Target, a DUF2116 family Zn-ribbon domain-containing protein from Flavobacteriia: MNEMKKNQTFCLQCGLPLVGRADKKYCDDGCRNAYHNARMMDANRICRPYHRSLKQNYGLLAEHLHSGQDVVHKDELLLAGFDPKFTTCMELLHDGTMCYGLYDLEYFEQNGRYIKVRKAQLPSPPRWGR

Starting design, a 91-residue minibinder: MKNKKRLKRKLRRMLKNMDKLALEGIIKASTIYDVIVRVLEKSKFRDDFSKSYEKRVKEFKKENGGKLSQKDKIKLLKEALKEVLKELDEE

Computed backbone of the complex, before any changes:
Amino acid sequence: MNEMKKNQTFCLQCGLPLVGRADKKYCDDGCRNAYHNARMMDANRICRPYHRSLKQNYGLLAEHLHSGQDVVHKDELLLAGFDPKFTTCMELLHDGTMCYGLYDLEYFEQNGRYIKVRKAQLPSPPRWGR
Amino acid sequence: MKNKKRLKRKLRRMLKNMDKLALEGIIKASTIYDVIVRVLEKSKFRDDFSKSYEKRVKEFKKENGGKLSQKDKIKLLKEALKEVLKELDEE
Repeated sequence: MNEMKKNQTFCLQCGLPLVGRADKKYCDDGCRNAYHNARMMDANRICRPYHRSLKQNYGLLAEHLHSGQDVVHKDELLLAGFDPKFTTCMELLHDGTMCYGLYDLEYFEQNGRYIKVRKAQLPSPPRWGR
Repeated sequence: MKNKKRLKRKLRRMLKNMDKLALEGIIKASTIYDVIVRVLEKSKFRDDFSKSYEKRVKEFKKENGGKLSQKDKIKLLKEALKEVLKELDEE
């Protein structure tokens, strides 16, 4: 037993002194899980409004595509709540057109006033309205 | 029946987003007018909207020395659109 002198480490969650290996960070699985759960909650709080905007954009484009209107006025789409800042990817095509992605959809401008929407080349999973 | 629901949803979305887009300079009031008229083109409310907006513009100009800013136009568009939405809810 070497009680006399040892560099002391503390649990990252509860702050109590740790016993064991020098690289130990938590008292037990309970403290480890609590620490990581708190950090996950912070990340979710920050990301949630961004995820909401992406889902809203997707829903608007999907609505148009499923109604058979794969070309829509850009201003009508903007007034419906579409926010062009939120896409999942973008790609410059060979003809110089910028193609934007929203999950399993892609879209691009036509003539500066219209948005053309289509399914991306990757298959999407089936969605049933419930 | 489903056309009425879809029309209401489109109009409510426009009403909700109109201020931000217009005040940030992204969309002009004349463009918003044109979009609303196009959305209403095949409904009986197209003329009601246009007449309501034009009447409000005339009255506003009389009270304000003929001046009508973009912000004023947006306010009057919203008022005319709210009137159409009220009529849609009553049917």

The target site includes helical residues Leu60, Glu63 and Ser67, His73 on a strand, a helical stretch from Asp75 to Ala80, and a loop from Gly81 to Lys85. All structures and outcomes here are computed, and none is measured. Each variant is compared with the template, the best design so far, which is initially the starting design.

## Variant 1

Problem: Binder Arg13, in helix 1, forms a salt bridge with target Glu63 and contacts Ala80. Binder Ile32, in helix 2, rests on target Leu79. What do R13Y and I32W do together?

Solution: The variant comes out far behind in the prediction, with no reliable pose. Lost charge pairing or crowding by the rings could be responsible.

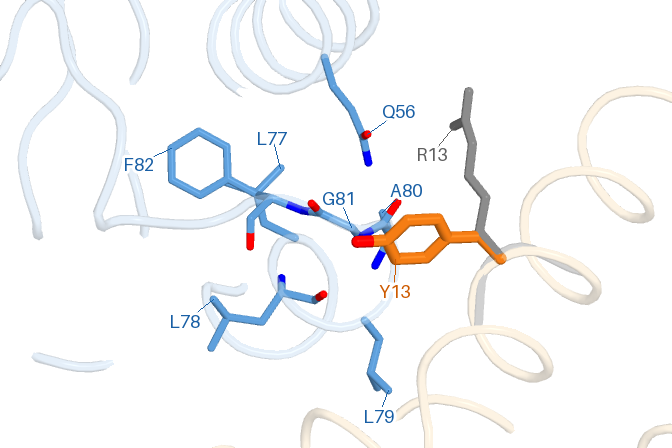
R13Y overlaid on the template's pose near target Leu79 and Ala80, with the old side chain gray, the new one orange and target residues blue. Each close-up shows one of several predicted models, with close polar atoms joined by dashes; the text counts only contacts that most of the models share.

## Variant 2

Problem: Binder Met14, in helix 1, grazes target Leu79. How does M14S fare?

Solution: It is a poorer predicted binder. Serine still grazes Leu79, but probably buries less nonpolar surface.

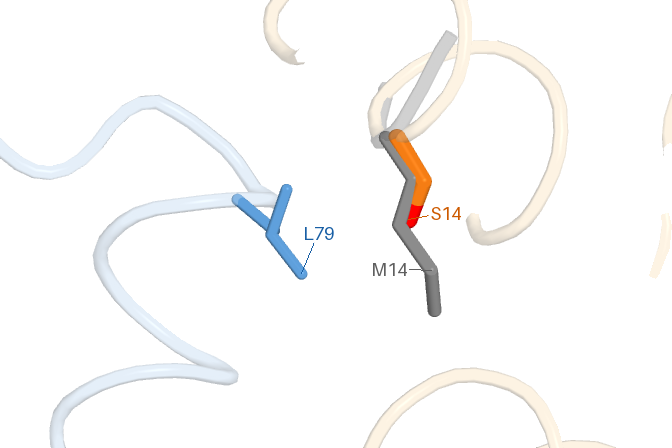
M14S beside target Leu79.

## Variant 3

Problem: Binder loop residue Ile27 lies against target Asp75, Leu78 and Leu79. What follows from I27L?

Solution: It outperforms in silico and becomes the template. Leucine keeps only Asp75 and Leu79, so contacts don't explain the gain. Its different branching may suit the loop.

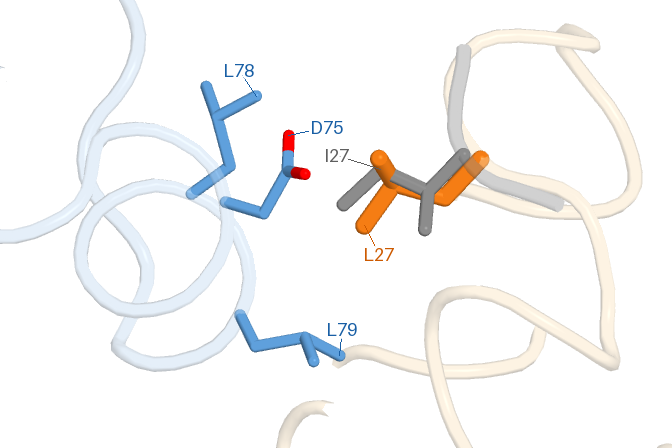
I27L with target Asp75, Leu78 and Leu79.

## Variant 4

Problem: Binder Lys42, in a loop, has no lasting target contact. Does K42R matter?

Solution: The edit is predicted to be harmless but no help, and is not kept. Arginine preserves the charge and likewise finds no partner.

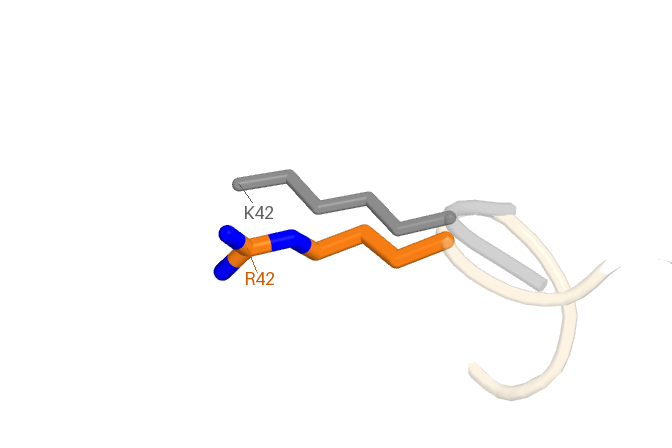
K42R, with no target residue close enough to draw.

## Variant 5

Problem: Binder Leu27 touches target Asp75 and Leu79, binder Ile32 touches Leu79, and binder Arg38, in helix 2, leans on target His73. What about L27N, I32L and R38K?

Solution: The variant is far inferior by the score, and its placement becomes uncertain. Polar asparagine may spoil the packing, though no edit is isolated.

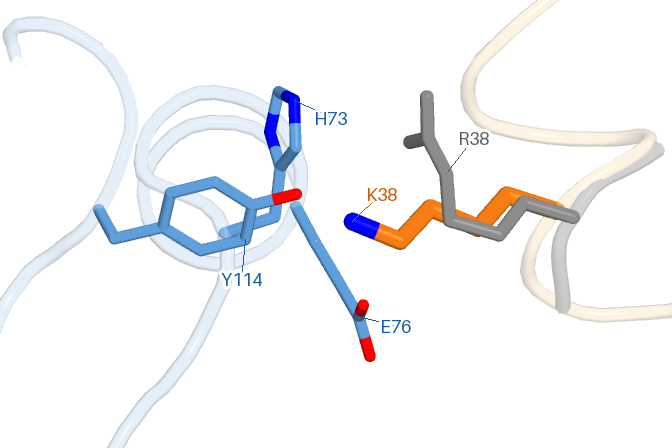
R38K overlaid on the template's pose near target His73 and Glu76.

## Variant 6

Problem: Binder Arg9, in helix 1, pairs with target Glu63. What is the effect of R9S?

Solution: It comes out behind in the prediction. Short, neutral serine makes no stable contact, so the lost salt bridge is the likely cost.

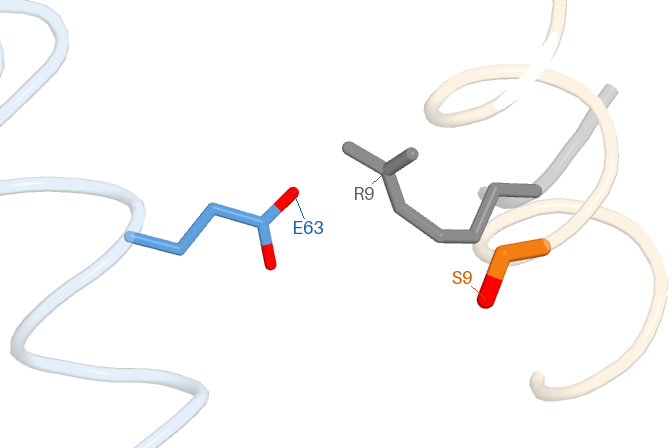
R9S near target Glu63.

## Variant 7

Problem: Binder Lys10, in helix 1, forms a salt bridge with target Glu76. How does K10L compare?

Solution: The prediction is about level, and the template stays. Leucine meets target Ala80, perhaps making up for the lost charge pair with nonpolar contact.

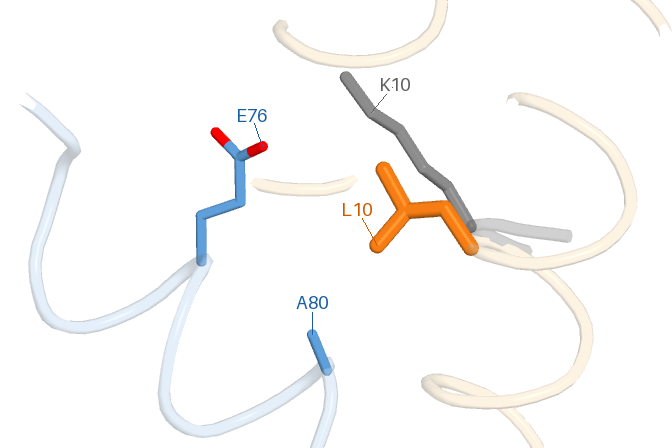
K10L with target Glu76 and Ala80.

## Variant 8

Problem: Binder Ile32 sits against target Leu79. What does I32P do?

Solution: It is predicted to be very harmful, and no dependable pose emerges. Proline lacks a backbone amide hydrogen and probably distorts helix 2.

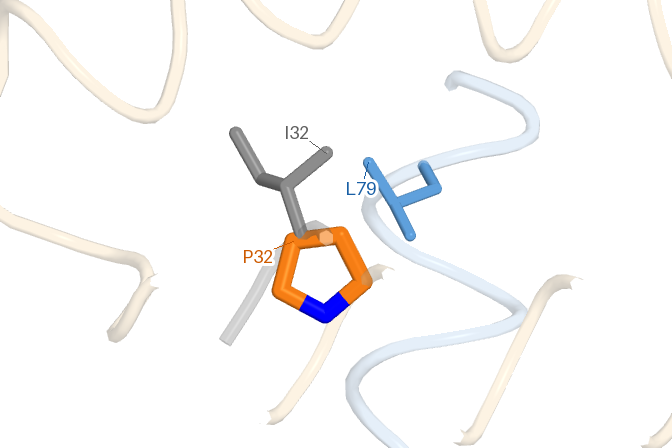
I32P beside target Leu79.

## Variant 9

Problem: Binder Asn17, in helix 1, hydrogen-bonds to the backbone of target Leu79. What happens with N17D?

Solution: The variant underperforms badly in silico, with no convincing pose. Aspartate is similar in shape, but its side chain cannot donate a hydrogen bond, and its charge probably clashes with the backbone carbonyls at this helix end.

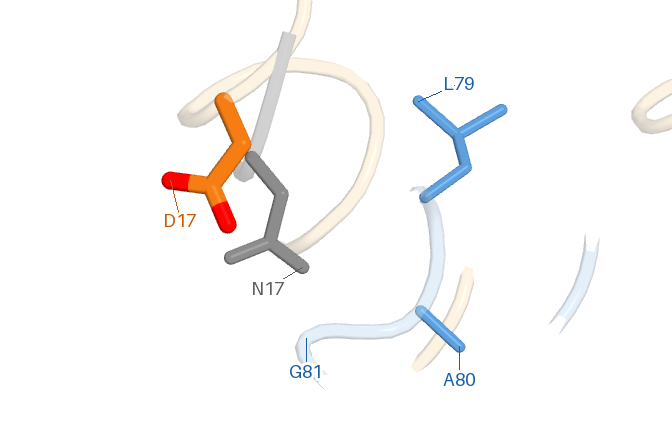
N17D near target Leu79, Ala80 and Gly81.

## Variant 10

Problem: Binder Asn17 bonds to target Leu79's backbone, while binder Thr31 and Ile32, in helix 2, touch target Asp75 and Leu79 respectively. How do N17L, T31Y and I32M fare?

Solution: This is a much poorer predicted binder, without a settled pose. Leucine cannot make the hydrogen bond, though the larger tyrosine or flexible methionine could also contribute.

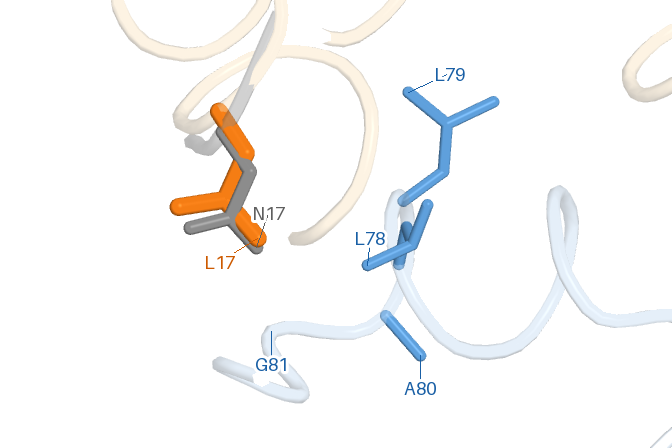
N17L near target Leu78, Leu79, Ala80 and Gly81.

## Variant 11

Problem: Binder Leu21, in helix 1, contacts target Leu78 and Leu79. Binder Thr31 meets target Asp75, and binder Ile32 meets Leu79. What comes of L21Y, T31I and I32N?

Solution: The prediction puts the variant far behind and yields no trustworthy pose. Added bulk and polarity around Leu79 may be to blame, but the edits cannot be separated.

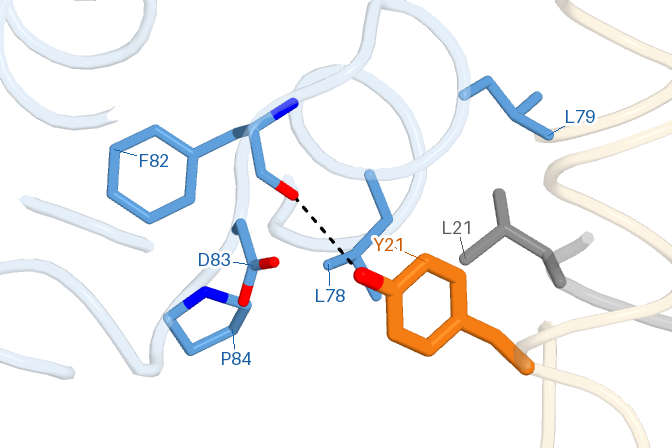
L21Y near target Leu78, Leu79 and Pro84.

## Variant 12

Problem: Binder Asn17 makes its hydrogen bond to target Leu79's backbone. What about N17I?

Solution: By the score it is greatly inferior. Isoleucine touches target Leu79 and Gly81 but cannot make that bond. Binder Arg9 and Arg13 lose their salt bridges to target Glu63, and Arg13 leaves Ala80. Together with N17D, this suggests that a hydrogen-bond donor here positions helix 1.

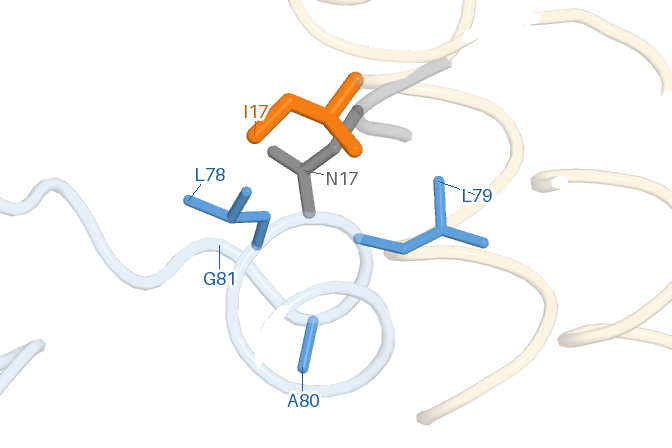
N17I with target Leu79, Ala80 and Gly81.

## Variant 13

Problem: In binder helix 1, Lys10 pairs with target Glu76, Leu21 touches target Leu78 and Leu79, and Leu23 has no regular target contact. What do K10L, L21V and L23R do?

Solution: The variant comes out ahead in the prediction and is the new template. Leu10 brushes Glu76 and Ala80, Val21 keeps Leu79, and Arg23 has no partner. Binder Asn17 now bonds to target Ala80's backbone instead of Leu79's, while binder Met18 gains Leu79 and binder Ile26 gains Leu78. Smaller valine may let the helix settle differently, but only K10L has been tried alone, and it made little difference.

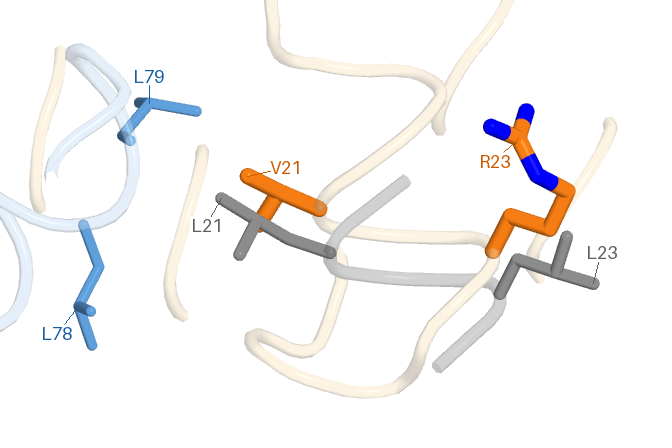
L21V and L23R, with target Leu78 and Leu79.

## Variant 14

Problem: Binder Met14 now rests on target Leu79, and binder loop residue Ile26 on target Leu78. How do M14F and I26M compare?

Solution: This is a better predicted binder, and both edits are carried forward. Phe14 covers target Glu76, Leu79 and Ala80, while Met26 grazes Leu78 and Pro84. Binder Lys20 and Glu24 gain salt bridges to target Asp83 and Lys85 respectively, although Glu24 also nears the like-charged Asp83 and binder Leu27 leaves Leu79. The broad ring plausibly fills the interface better, but Met26 may share the credit.

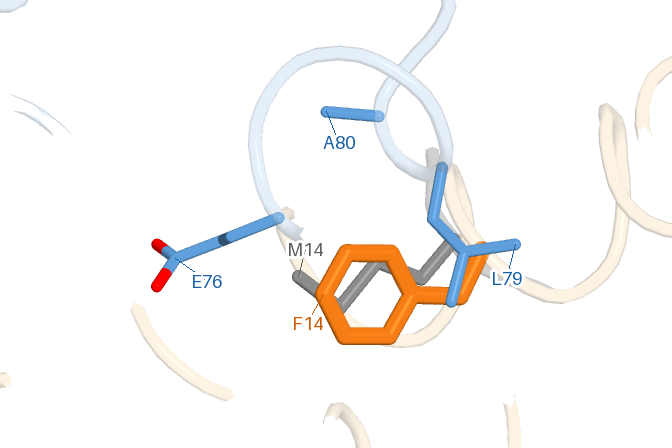
M14F with target Glu76, Leu79 and Ala80.

## Variant 15

Problem: Binder Arg13 contacts target Leu60, Glu63 and Ala80. Binder Phe14 covers target Glu76, Leu79 and Ala80, and binder Glu24 pairs with target Lys85 near Asp83. What follows from R13I, F14S and E24K?

Solution: In silico, the variant underperforms by a wide margin. Ile13 keeps only Ala80, Ser14 keeps only Leu79, and Lys24 faces the positive Lys85. Binder Lys20 also loses Asp83. Reduced packing and broken charge pairs probably add up.

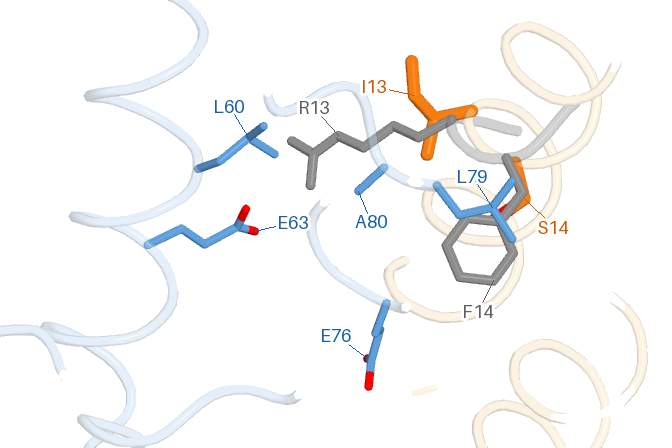
R13I and F14S with target Leu60, Glu63, Glu76, Leu79 and Ala80.

## Variant 16

Problem: Binder Glu90, in helix 4, makes no consistent target contact. Does E90A matter?

Solution: The score is essentially unchanged, so the template stays. Alanine makes no contact either, as expected away from the interface.

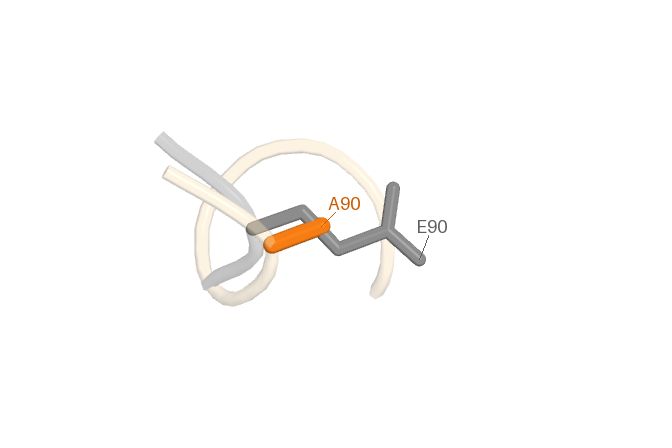
E90A, with no target residue within drawing range.

## Variant 17

Problem: Binder Leu10 brushes target Glu76 and Ala80, binder Phe14 covers both plus Leu79, and binder Val21 touches Leu79. What do L10N, F14V and V21I do?

Solution: Together they are predicted to be very harmful. Asn10 loses contact, Val14 retains only Leu79, and Ile21 adds target Leu78. Binder Asn17's bond returns from Ala80 to Leu79, and binder Arg13 leaves target Leu60. A smaller residue at 14 and a larger one at 21 may undo the earlier fit.

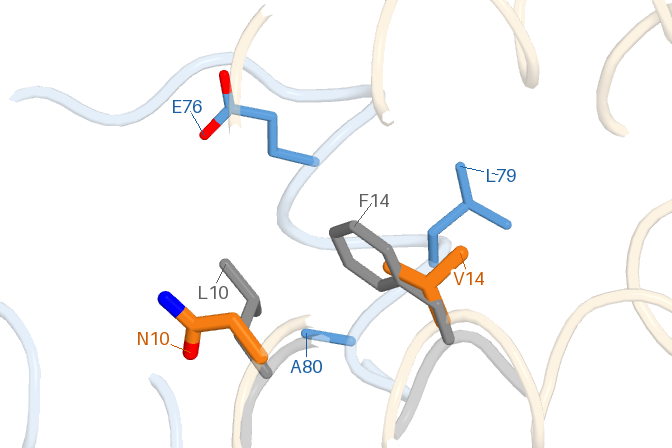
F14V and L10N with target Glu76, Leu79 and Ala80.

## Variant 18

Problem: Binder Arg6, in helix 1, grazes target Ser67, and binder Arg13 contacts target Leu60 and Ala80 while pairing with Glu63. How do R6L and R13A fare?

Solution: The variant is inferior by the score. Leu6 skims Glu63, Ala13 keeps only Ala80, and binder Met26 settles onto target Pro84. Losing Arg13's reach and charge is a likely cause, though R6L also removes a positive charge.

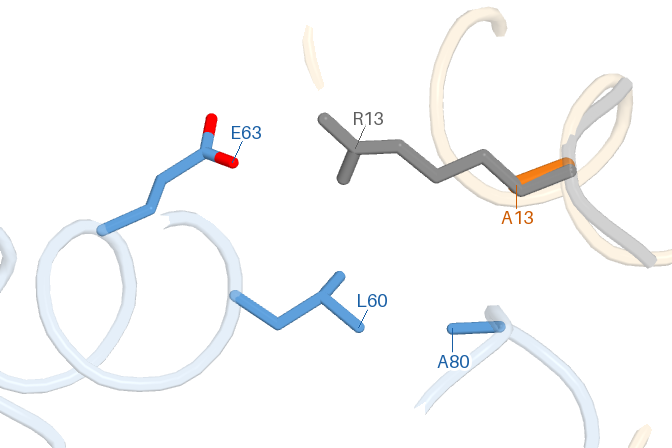
R13A with target Leu60, Glu63 and Ala80.

## What the target wants

The best design is variant 14, which carries K10L, M14F, L21V, L23R, I26M and I27L. It comes out far ahead of the start in the prediction, with a confidently modelled interface.

Final sequence: MKNKKRLKRLLRRFLKNMDKVAREGMLKASTIYDVIVRVLEKSKFRDDFSKSYEKRVKEFKKENGGKLSQKDKIKLLKEALKEVLKELDEE

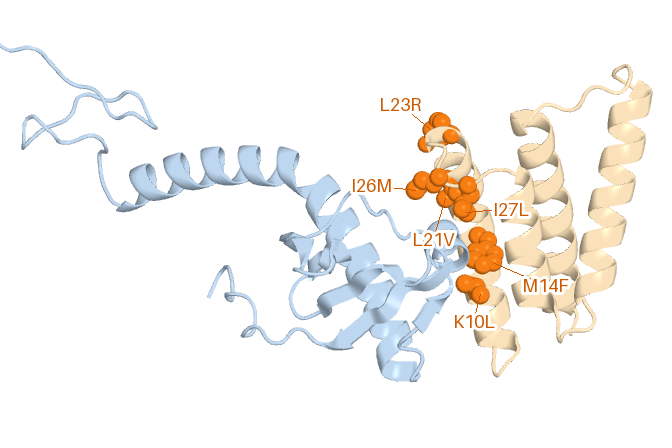
The final complex, with the target pale blue, the binder pale orange and side chains that differ from the start as orange spheres.

The predictions favor nonpolar packing around target Leu79, supplied by binder Phe14, Met18, Val21 and Ile32. A large side chain seems to suit position 14, and a compact one position 21. Binder Leu27, Thr31, Val35, Arg38 and Val39 extend the contact over target His73, Asp75, Glu76 and Leu78.

They also favor asparagine at binder position 17, bonding to the target backbone at Leu79 or Ala80, and complementary charges at the edges: binder Arg9 and Arg13 toward target Glu63, binder Lys20 toward target Asp83, and binder Glu24 toward target Lys85.

They argue against acidic or nonpolar residues at 17, small ones at 14, and removing those arginines. Every variant that replaces Ile32 loses a reliable pose, although only proline is tested alone.